# Side chains at a nanobody interface with a DUF385 protein

The target was a DUF385 domain-containing protein from the Terrabacteria group.

Target sequence: MLTLEVRGRTSGKIITFPLVVTPIEDQRYLVSMLGNDAQWVKNVRAASGKAYIRCGKRTEVRLEDVPAQQRPPILKKYLQRAPGARPHIPVNKDAPLVEFEKVAADYPVFRIIPVS

Starting nanobody, numbered sequentially along the chain: QVQLQESGGGLVMTGGSLRLSCAVSGRTDSIITMAWFRQAPGKEREFVSGMAWKKDFSYSADSVKDRFTISRDKTKNTVYLQMNSLKPEDTAVYYCAAELPGYEGLGFRPEEFAYWGQGTQVTVSS

Modelled complex:
């Protein structure tokens, strides 16, 4: 888990809230269980991926949108780490990756890239 | 604001069934998850079953997944919990709860839910 800080696209205020972090090898990812219409997703995209994360230390990051074709293994690991997402993503956490391919376009995934 | 009101609790014998209702009113456009929680005497409030507000997809705790079903009547803005094959261990106060954005995917902890009903007692006798 980490805290995401991103500028609100309408208010200009910093929006802060916790998200599950999904690590795979050397990379870390954020997933939207609410899909493309989630407010934080819209704010991240309006900010061209500029955000801050806090996991103890506050770090400036760029959140890079992951193409749908690369999302399935990330989505599968996310469901194992994020119990609250299970009613929102219509694939069993133990399903084969091909089932995740069917829904991948509906659930944004961002790669966390540290700035500097 | 969102207002939640549970009904349908009562006394039932082991093996019996009950259907709980949760009337949902107010500004519901921000709700992402509706859930049922329960609290037995001397225990912490625990997650039972939940569903995405805008999708007909759900998830239930392992202890109840084959016996309890959450559902929604979109025309009445009412959420139900169908409880079958009831056991004495199911005795608790049952709460309907609504989650807003802000704790996406963390879990089903009570602090992740912004609005709560007053609760309805379910008592399962031997």

The structures were computed rather than measured, so read every effect on binding as a prediction.

## CDR3 and the surface around target Gly84

The p.Phe108Leu mutant was compared with the starting nanobody, and its predicted binding was better. In CDR3, leucine lay against target Pro83, Gly84 and Pro87, as phenylalanine had. A smaller, more flexible hydrophobic group may have fitted this helical stretch more comfortably. Elsewhere, binder Phe57 traded target Pro87 for His88, and binder Lys55 lost its hydrogen bonds to target Tyr107 and the His88 backbone. This mutant became the parent sequence.

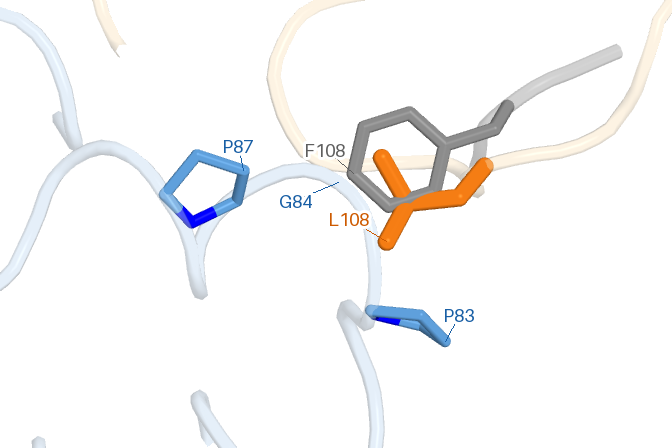
The p.Phe108Leu site with target Pro83, Gly84 and Pro87, showing the old side chain in gray, the new one in orange and target residues in blue. The close-ups each come from a single predicted structure, whose polar contacts are dashed; the description keeps to bonds found in a majority of the models.

Think of p.Phe57Tyr with p.Gly105Leu as a large downgrade to predicted binding. In CDR2, Tyr57 kept the old ring's contacts with target His88 and Pro90. In CDR3, Gly105 had lightly brushed target Val20, Met33, Tyr78 and Ala82 through Ala85, whereas leucine only grazed Pro18. The loop may have been pushed out of a tight space, although the pair did not separate the two effects. Neither mutation was kept.

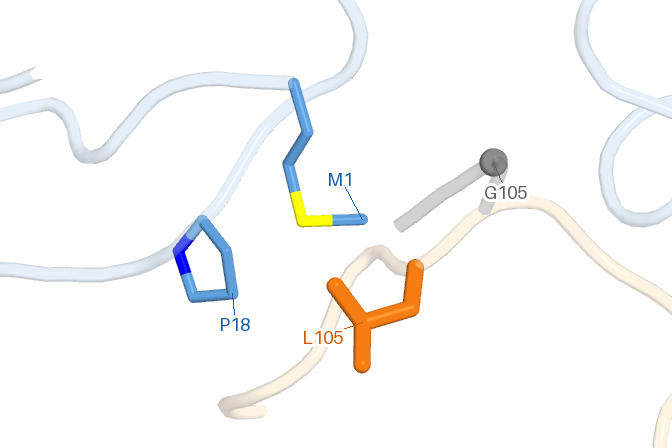
The p.Gly105Leu site with target Met1 and Pro18, with the old binder laid onto the new pose.

With p.Gly105Ile alone, the binder's modelled hold on the target loosened greatly. Of the target residues that had surrounded glycine, only Gly84 remained in faint contact. Glycine has no side chain and allows unusual backbone angles, so isoleucine probably either lacked room or distorted CDR3. The parent sequence stayed as it was.

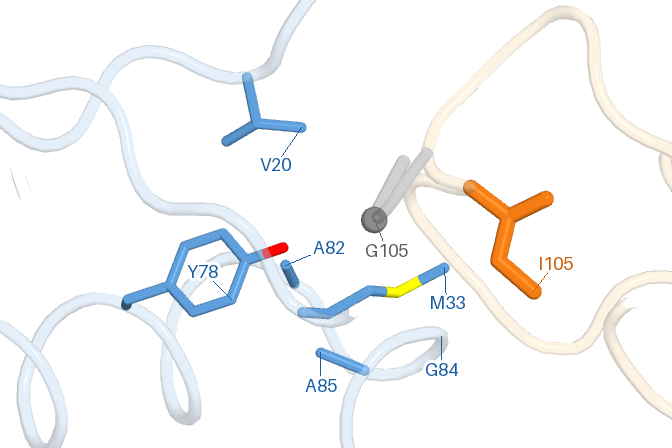
The p.Gly105Ile site with target Val20, Met33, Tyr78, Ala82, Gly84 and Ala85.

## Around target His88 and Met33

According to the structural model, p.Thr33Ser decreased binding. Thr33 in CDR1 had formed a hydrogen bond with target His88, which serine only skimmed. Both side chains carry a hydroxyl, so threonine's methyl group may have helped to aim it. Binder Ala52 also lost target His88, and binder Glu104 lost target Leu19. New contacts, including a hydrogen bond from binder Lys55 to target Tyr107, apparently did not compensate, and threonine was retained.

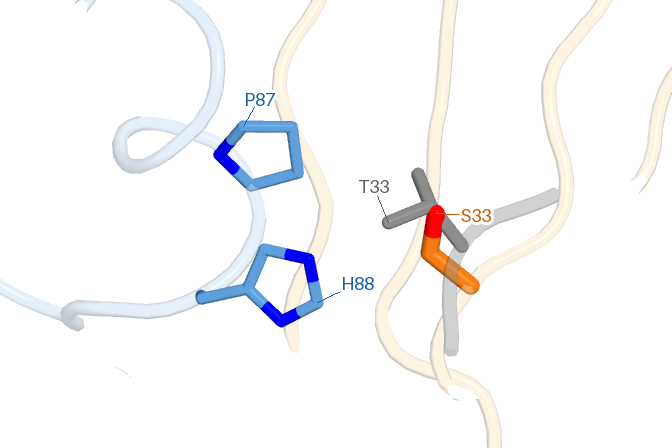
The p.Thr33Ser site with target Pro87 and His88.

When the binder acquired p.Gly105Val, the complex was predicted to be much less stable. Valine stayed loosely near target Val20, Met33 and Ala82 but lost glycine's other neighbours, including Gly84. Even this smaller branched side chain seemed to prevent a close approach by CDR3, and the mutation was dropped.

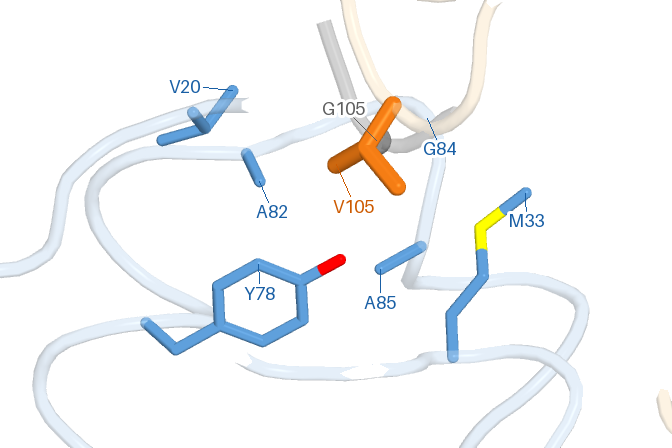
The p.Gly105Val site with target Val20, Met33, Tyr78, Ala82, Gly84 and Ala85.

The prediction for p.Phe57Asp was that it made the nanobody bind far worse. The CDR2 ring had rested against target His88 and Pro90, but the mutant could not be placed reliably, so its contacts were unknown. One plausible cost was moving a negative charge out of water and against a proline-rich patch. Phe57 stayed.

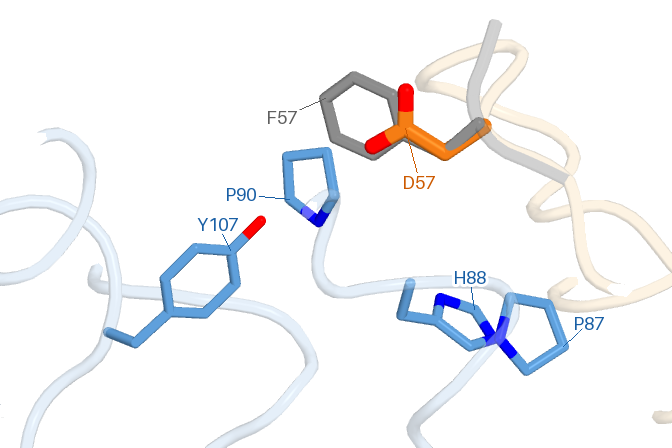
The p.Phe57Asp mutant laid onto the parent's pose, with target Pro87, His88, Pro90 and Tyr107.

The p.Ala52Phe mutant was assessed against the parent sequence, and its computed binding was far worse. The methyl group of Ala52 in CDR2 had sat directly against target His88. No dependable arrangement of the complex emerged with phenylalanine, perhaps because the ring needed more room than the site offered. Alanine was kept.

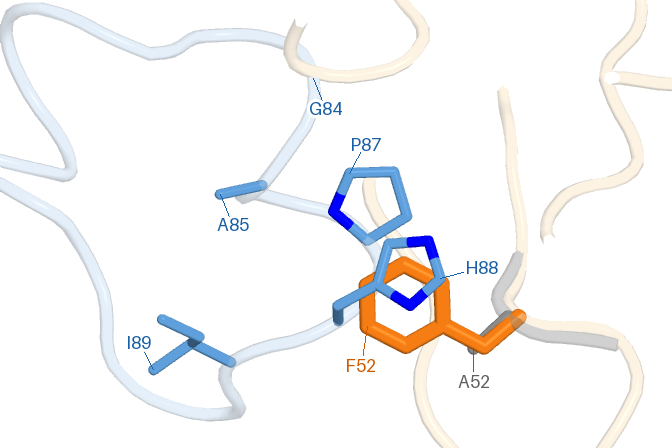
The p.Ala52Phe mutant laid onto the parent's pose, with target Gly84, Ala85, Pro87, His88 and Ile89.

## The flanks at target Met1, Leu34 and Pro90

Think of p.Leu106Asp with p.Gly107Ser as a downgrade to expected binding. In CDR3, Asp106 kept leucine's contact with target Met1 and added Val20, while Ser107, like glycine, only brushed target Pro83 and Gly84. Binder Glu104 lost target Leu19. A carboxylate is a poor partner for methionine and valine, which may explain the result, though serine could also have contributed. Both mutations were discarded.

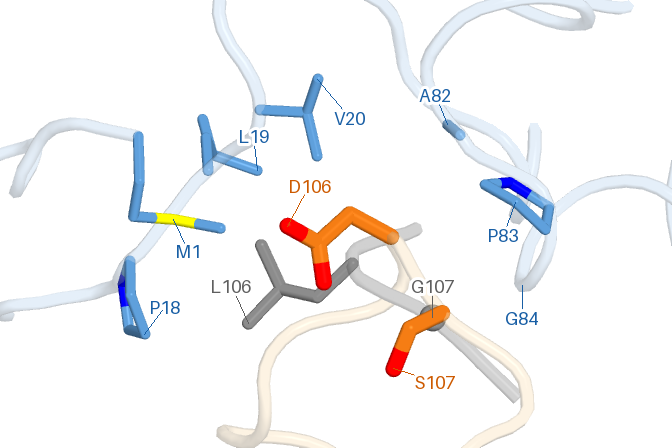
The p.Leu106Asp and p.Gly107Ser sites with target residues including Met1, Val20, Pro83 and Gly84.

With p.Ile32Leu and p.Leu106Ser present, the binder's predicted grip loosened sharply. Ile32 in CDR1 had leaned on target Leu34, and Leu106 in CDR3 on target Met1. One mutation reshaped a hydrophobic side chain, and the other substituted a small polar one. The model could not settle on a complex, leaving the responsibility unclear, and the parent sequence was unchanged.

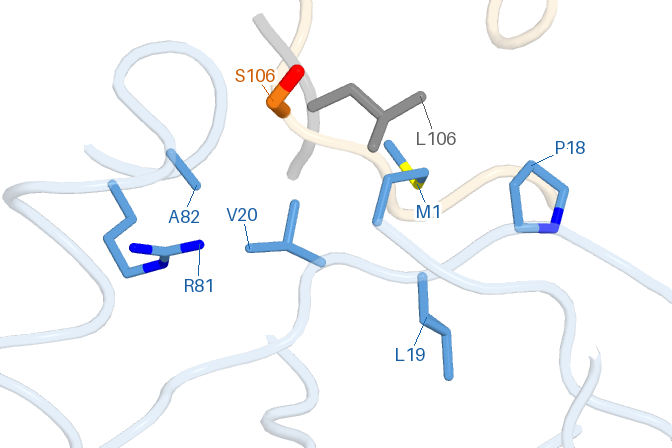
The p.Leu106Ser site with target Met1, Pro18, Leu19, Val20, Arg81 and Ala82.

In the structural model, p.Phe57Tyr with p.Gly107Ile decreased binding. Binder Tyr57 preserved the contacts with target His88 and Pro90, and Ile107 in CDR3 pressed against target Pro83, which glycine had only grazed. Binder Glu104 gained hydrogen bonds to target Ser32 and the Met33 backbone, and the backbones of binder Leu106 and target Gly84 became hydrogen-bonded. These gains did not explain the decline, and the pair was not kept.

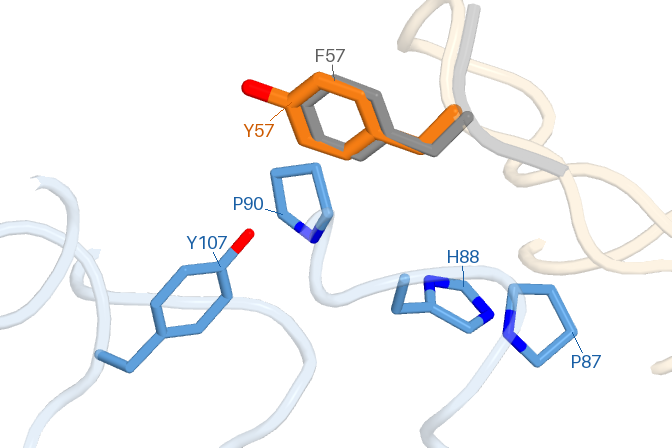
The p.Phe57Tyr site with target Pro87, His88, Pro90 and Tyr107.

When the binder acquired p.Phe57Asn and p.Arg109Ser, the complex was predicted to be about as stable as before. Binder Asn57 gave up target His88, but lay against Pro87 and Pro90 and hydrogen-bonded to the backbone of Arg86 and Pro87. A neutral amide may thus have replaced ring packing with polar bonds. Position 109 in CDR3 made no lasting contact in either form. Binder Lys55 regained its bond to target Tyr107, while binder Glu104 lost target Leu19. The parent sequence was retained.

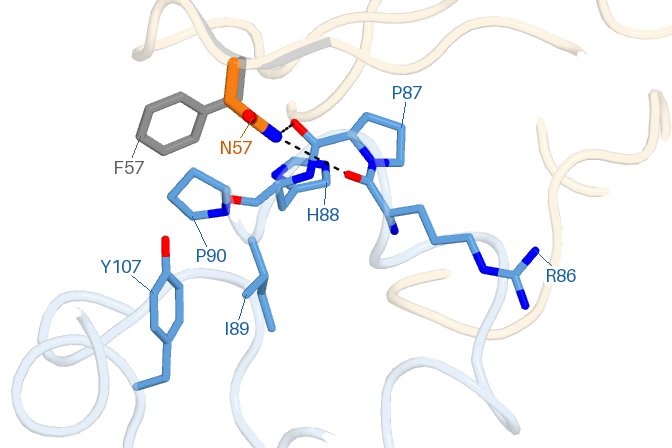
The p.Phe57Asn site with target Arg86 through Pro90 and Tyr107.

The computed verdict on p.Ile32Phe with p.Met51Tyr was that the nanobody bound far worse. Ile32 in CDR1 had contacted target Leu34, and Met51 in CDR2 had just reached target Pro87. Either new ring might have crowded the interface or disturbed the loops, but there was no trustworthy pose in which to check. Neither was carried forward.

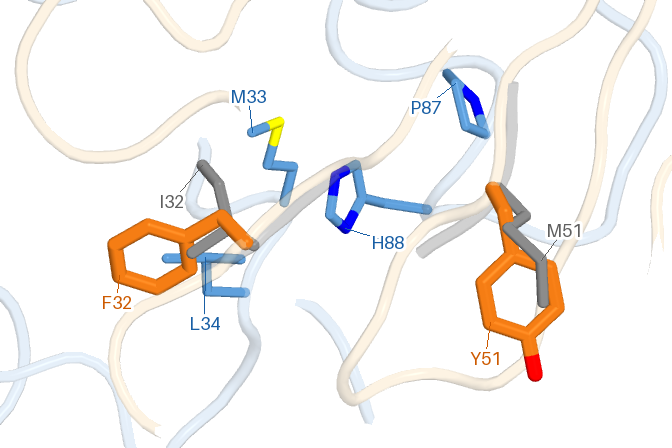
The p.Ile32Phe and p.Met51Tyr mutant laid onto the parent's pose, with target Met33, Leu34, Pro87 and His88.

## The CDR2 rim and the CDR3 loop

The mutant carrying p.Lys55Tyr and p.Tyr59Leu was weighed against the parent sequence, and its predicted binding was far worse. In CDR2, Lys55 had only skimmed target Tyr107, whereas Tyr59 had covered target Arg86 and Pro87 and hydrogen-bonded to Arg86. Losing that ring and hydroxyl was a plausible cost, but the mutant's placement was uncertain and neither mutation was tested alone. Both were dropped.

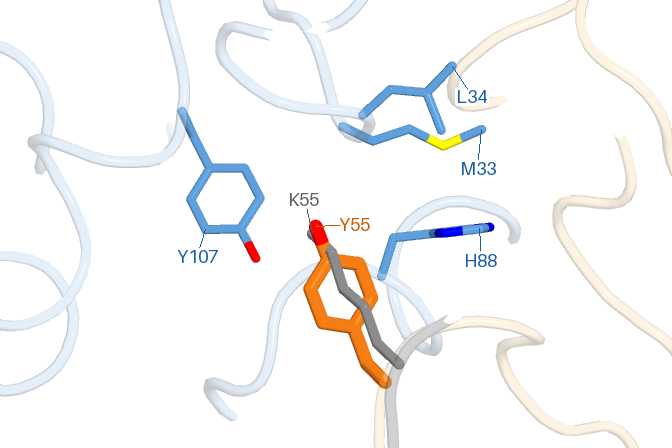
The p.Lys55Tyr site with target Met33, Leu34, His88 and Tyr107.

Think of p.Asp56Gly with p.Pro101Arg as an upgrade to predicted binding. Neither position 56 in CDR2 nor position 101 in CDR3 touched the target consistently, before or after. Binder Glu104, however, gained hydrogen bonds to target Ser32 and the Met33 backbone. Adding glycine and removing proline may have let the loops settle differently, and the pair also shifted the binder's charge in the positive direction. The same bonds had appeared with p.Phe57Tyr and p.Gly107Ile, so they were no guarantee of improvement. Both new mutations joined p.Phe108Leu in the parent sequence.

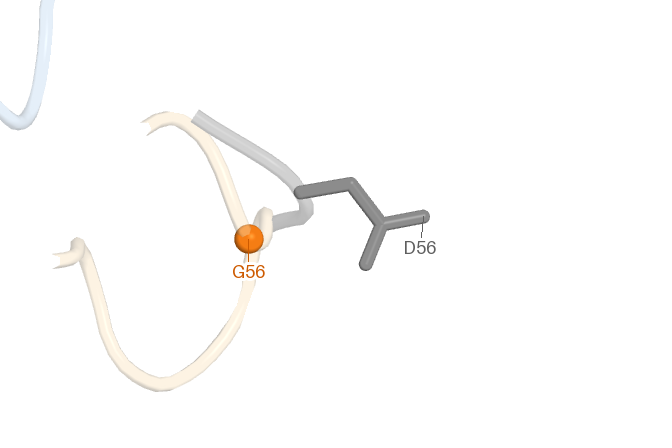
The p.Asp56Gly site, with no target residue near enough to be drawn.

With p.Ser58Phe and p.Leu106Asp added to this new parent, the modelled hold on the target loosened. Phe58 in CDR2 only brushed target Arg86 and Pro87, as serine had. In CDR3, Asp106 exchanged leucine's firm contact with target Met1 for glancing ones with Met1, Val20 and Ala82 through Gly84, while binder Glu104 gained target Phe17. Charge beside a nonpolar patch was again a possible but unisolated cause. The pair was set aside.

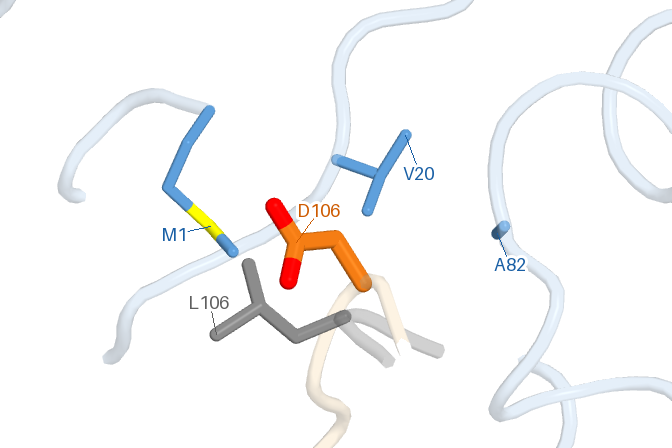
The p.Leu106Asp site with target Met1, Val20 and Ala82.

According to the model, p.Tyr103Trp with p.Gly105Phe decreased binding. In CDR3, Trp103 kept tyrosine's contact with target Pro18 and added Phe17. Binder Gly105 had formed a backbone-to-backbone hydrogen bond with target Gly84 in this parent, but Phe105 lay against Pro18 instead. Binder Glu104 lost its packing with target Leu34 and Trp40 and its hydrogen bond to Trp40. These losses probably outweighed the new ring contacts and a restored hydrogen bond from binder Tyr59 to target Arg86. Neither mutation was kept.

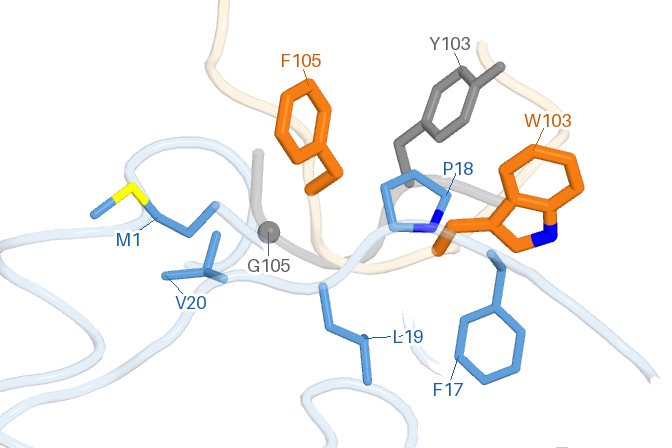
The p.Gly105Phe and p.Tyr103Trp sites with target Met1 and Phe17 through Val20, with the old binder laid onto the new pose.

## The interface as a whole

The best design carried p.Asp56Gly, p.Pro101Arg and p.Phe108Leu. Its predicted binding was far better than that of the starting nanobody, and its interface was modelled with moderate confidence.

Final sequence: QVQLQESGGGLVMTGGSLRLSCAVSGRTDSIITMAWFRQAPGKEREFVSGMAWKKGFSYSADSVKDRFTISRDKTKNTVYLQMNSLKPEDTAVYYCAAELRGYEGLGLRPEEFAYWGQGTQVTVSS

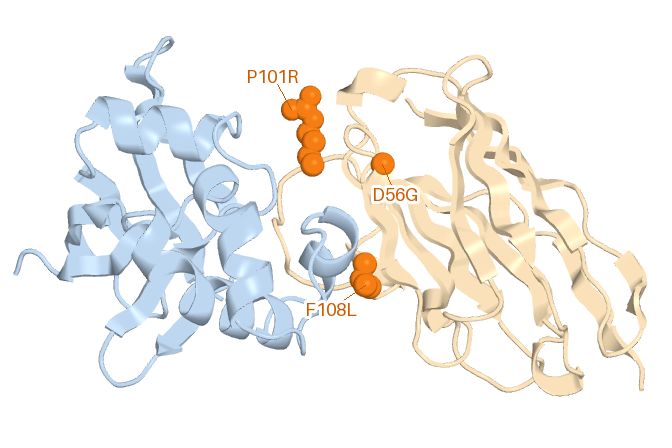
The final complex, with the target in pale blue, the binder in pale orange and the side chains that differ from the start as orange spheres.

The predictions favored a CDR3 that lay close to the target, with glycine at 105 against target Gly84 and leucine rather than phenylalanine at 108 over target Pro83, Gly84 and Pro87. In the best design, binder Glu104 hydrogen-bonded to target Ser32, Trp40 and the Met33 backbone, while binder Tyr103 and Leu106 offered nonpolar surfaces to target Pro18 and Met1, respectively.

At target His88, the models preferred the binder's hydrogen-bonding Thr33 and small Ala52. Binder Ile32 supplied a hydrophobic partner for target Leu34, and binder Tyr59 a ring for target Arg86 and Pro87. Binder position 57 accepted phenylalanine or, alongside p.Arg109Ser, a neutral asparagine. Outside the direct contacts, binder Gly56 and Arg101 were favored as a pair.

The predictions argued most clearly against branched or bulky residues at binder position 105, phenylalanine at 52 and aspartate at 57, and less strongly against serine at 33. Polar replacements for binder Leu106 also fared poorly, though they were only tried alongside other mutations.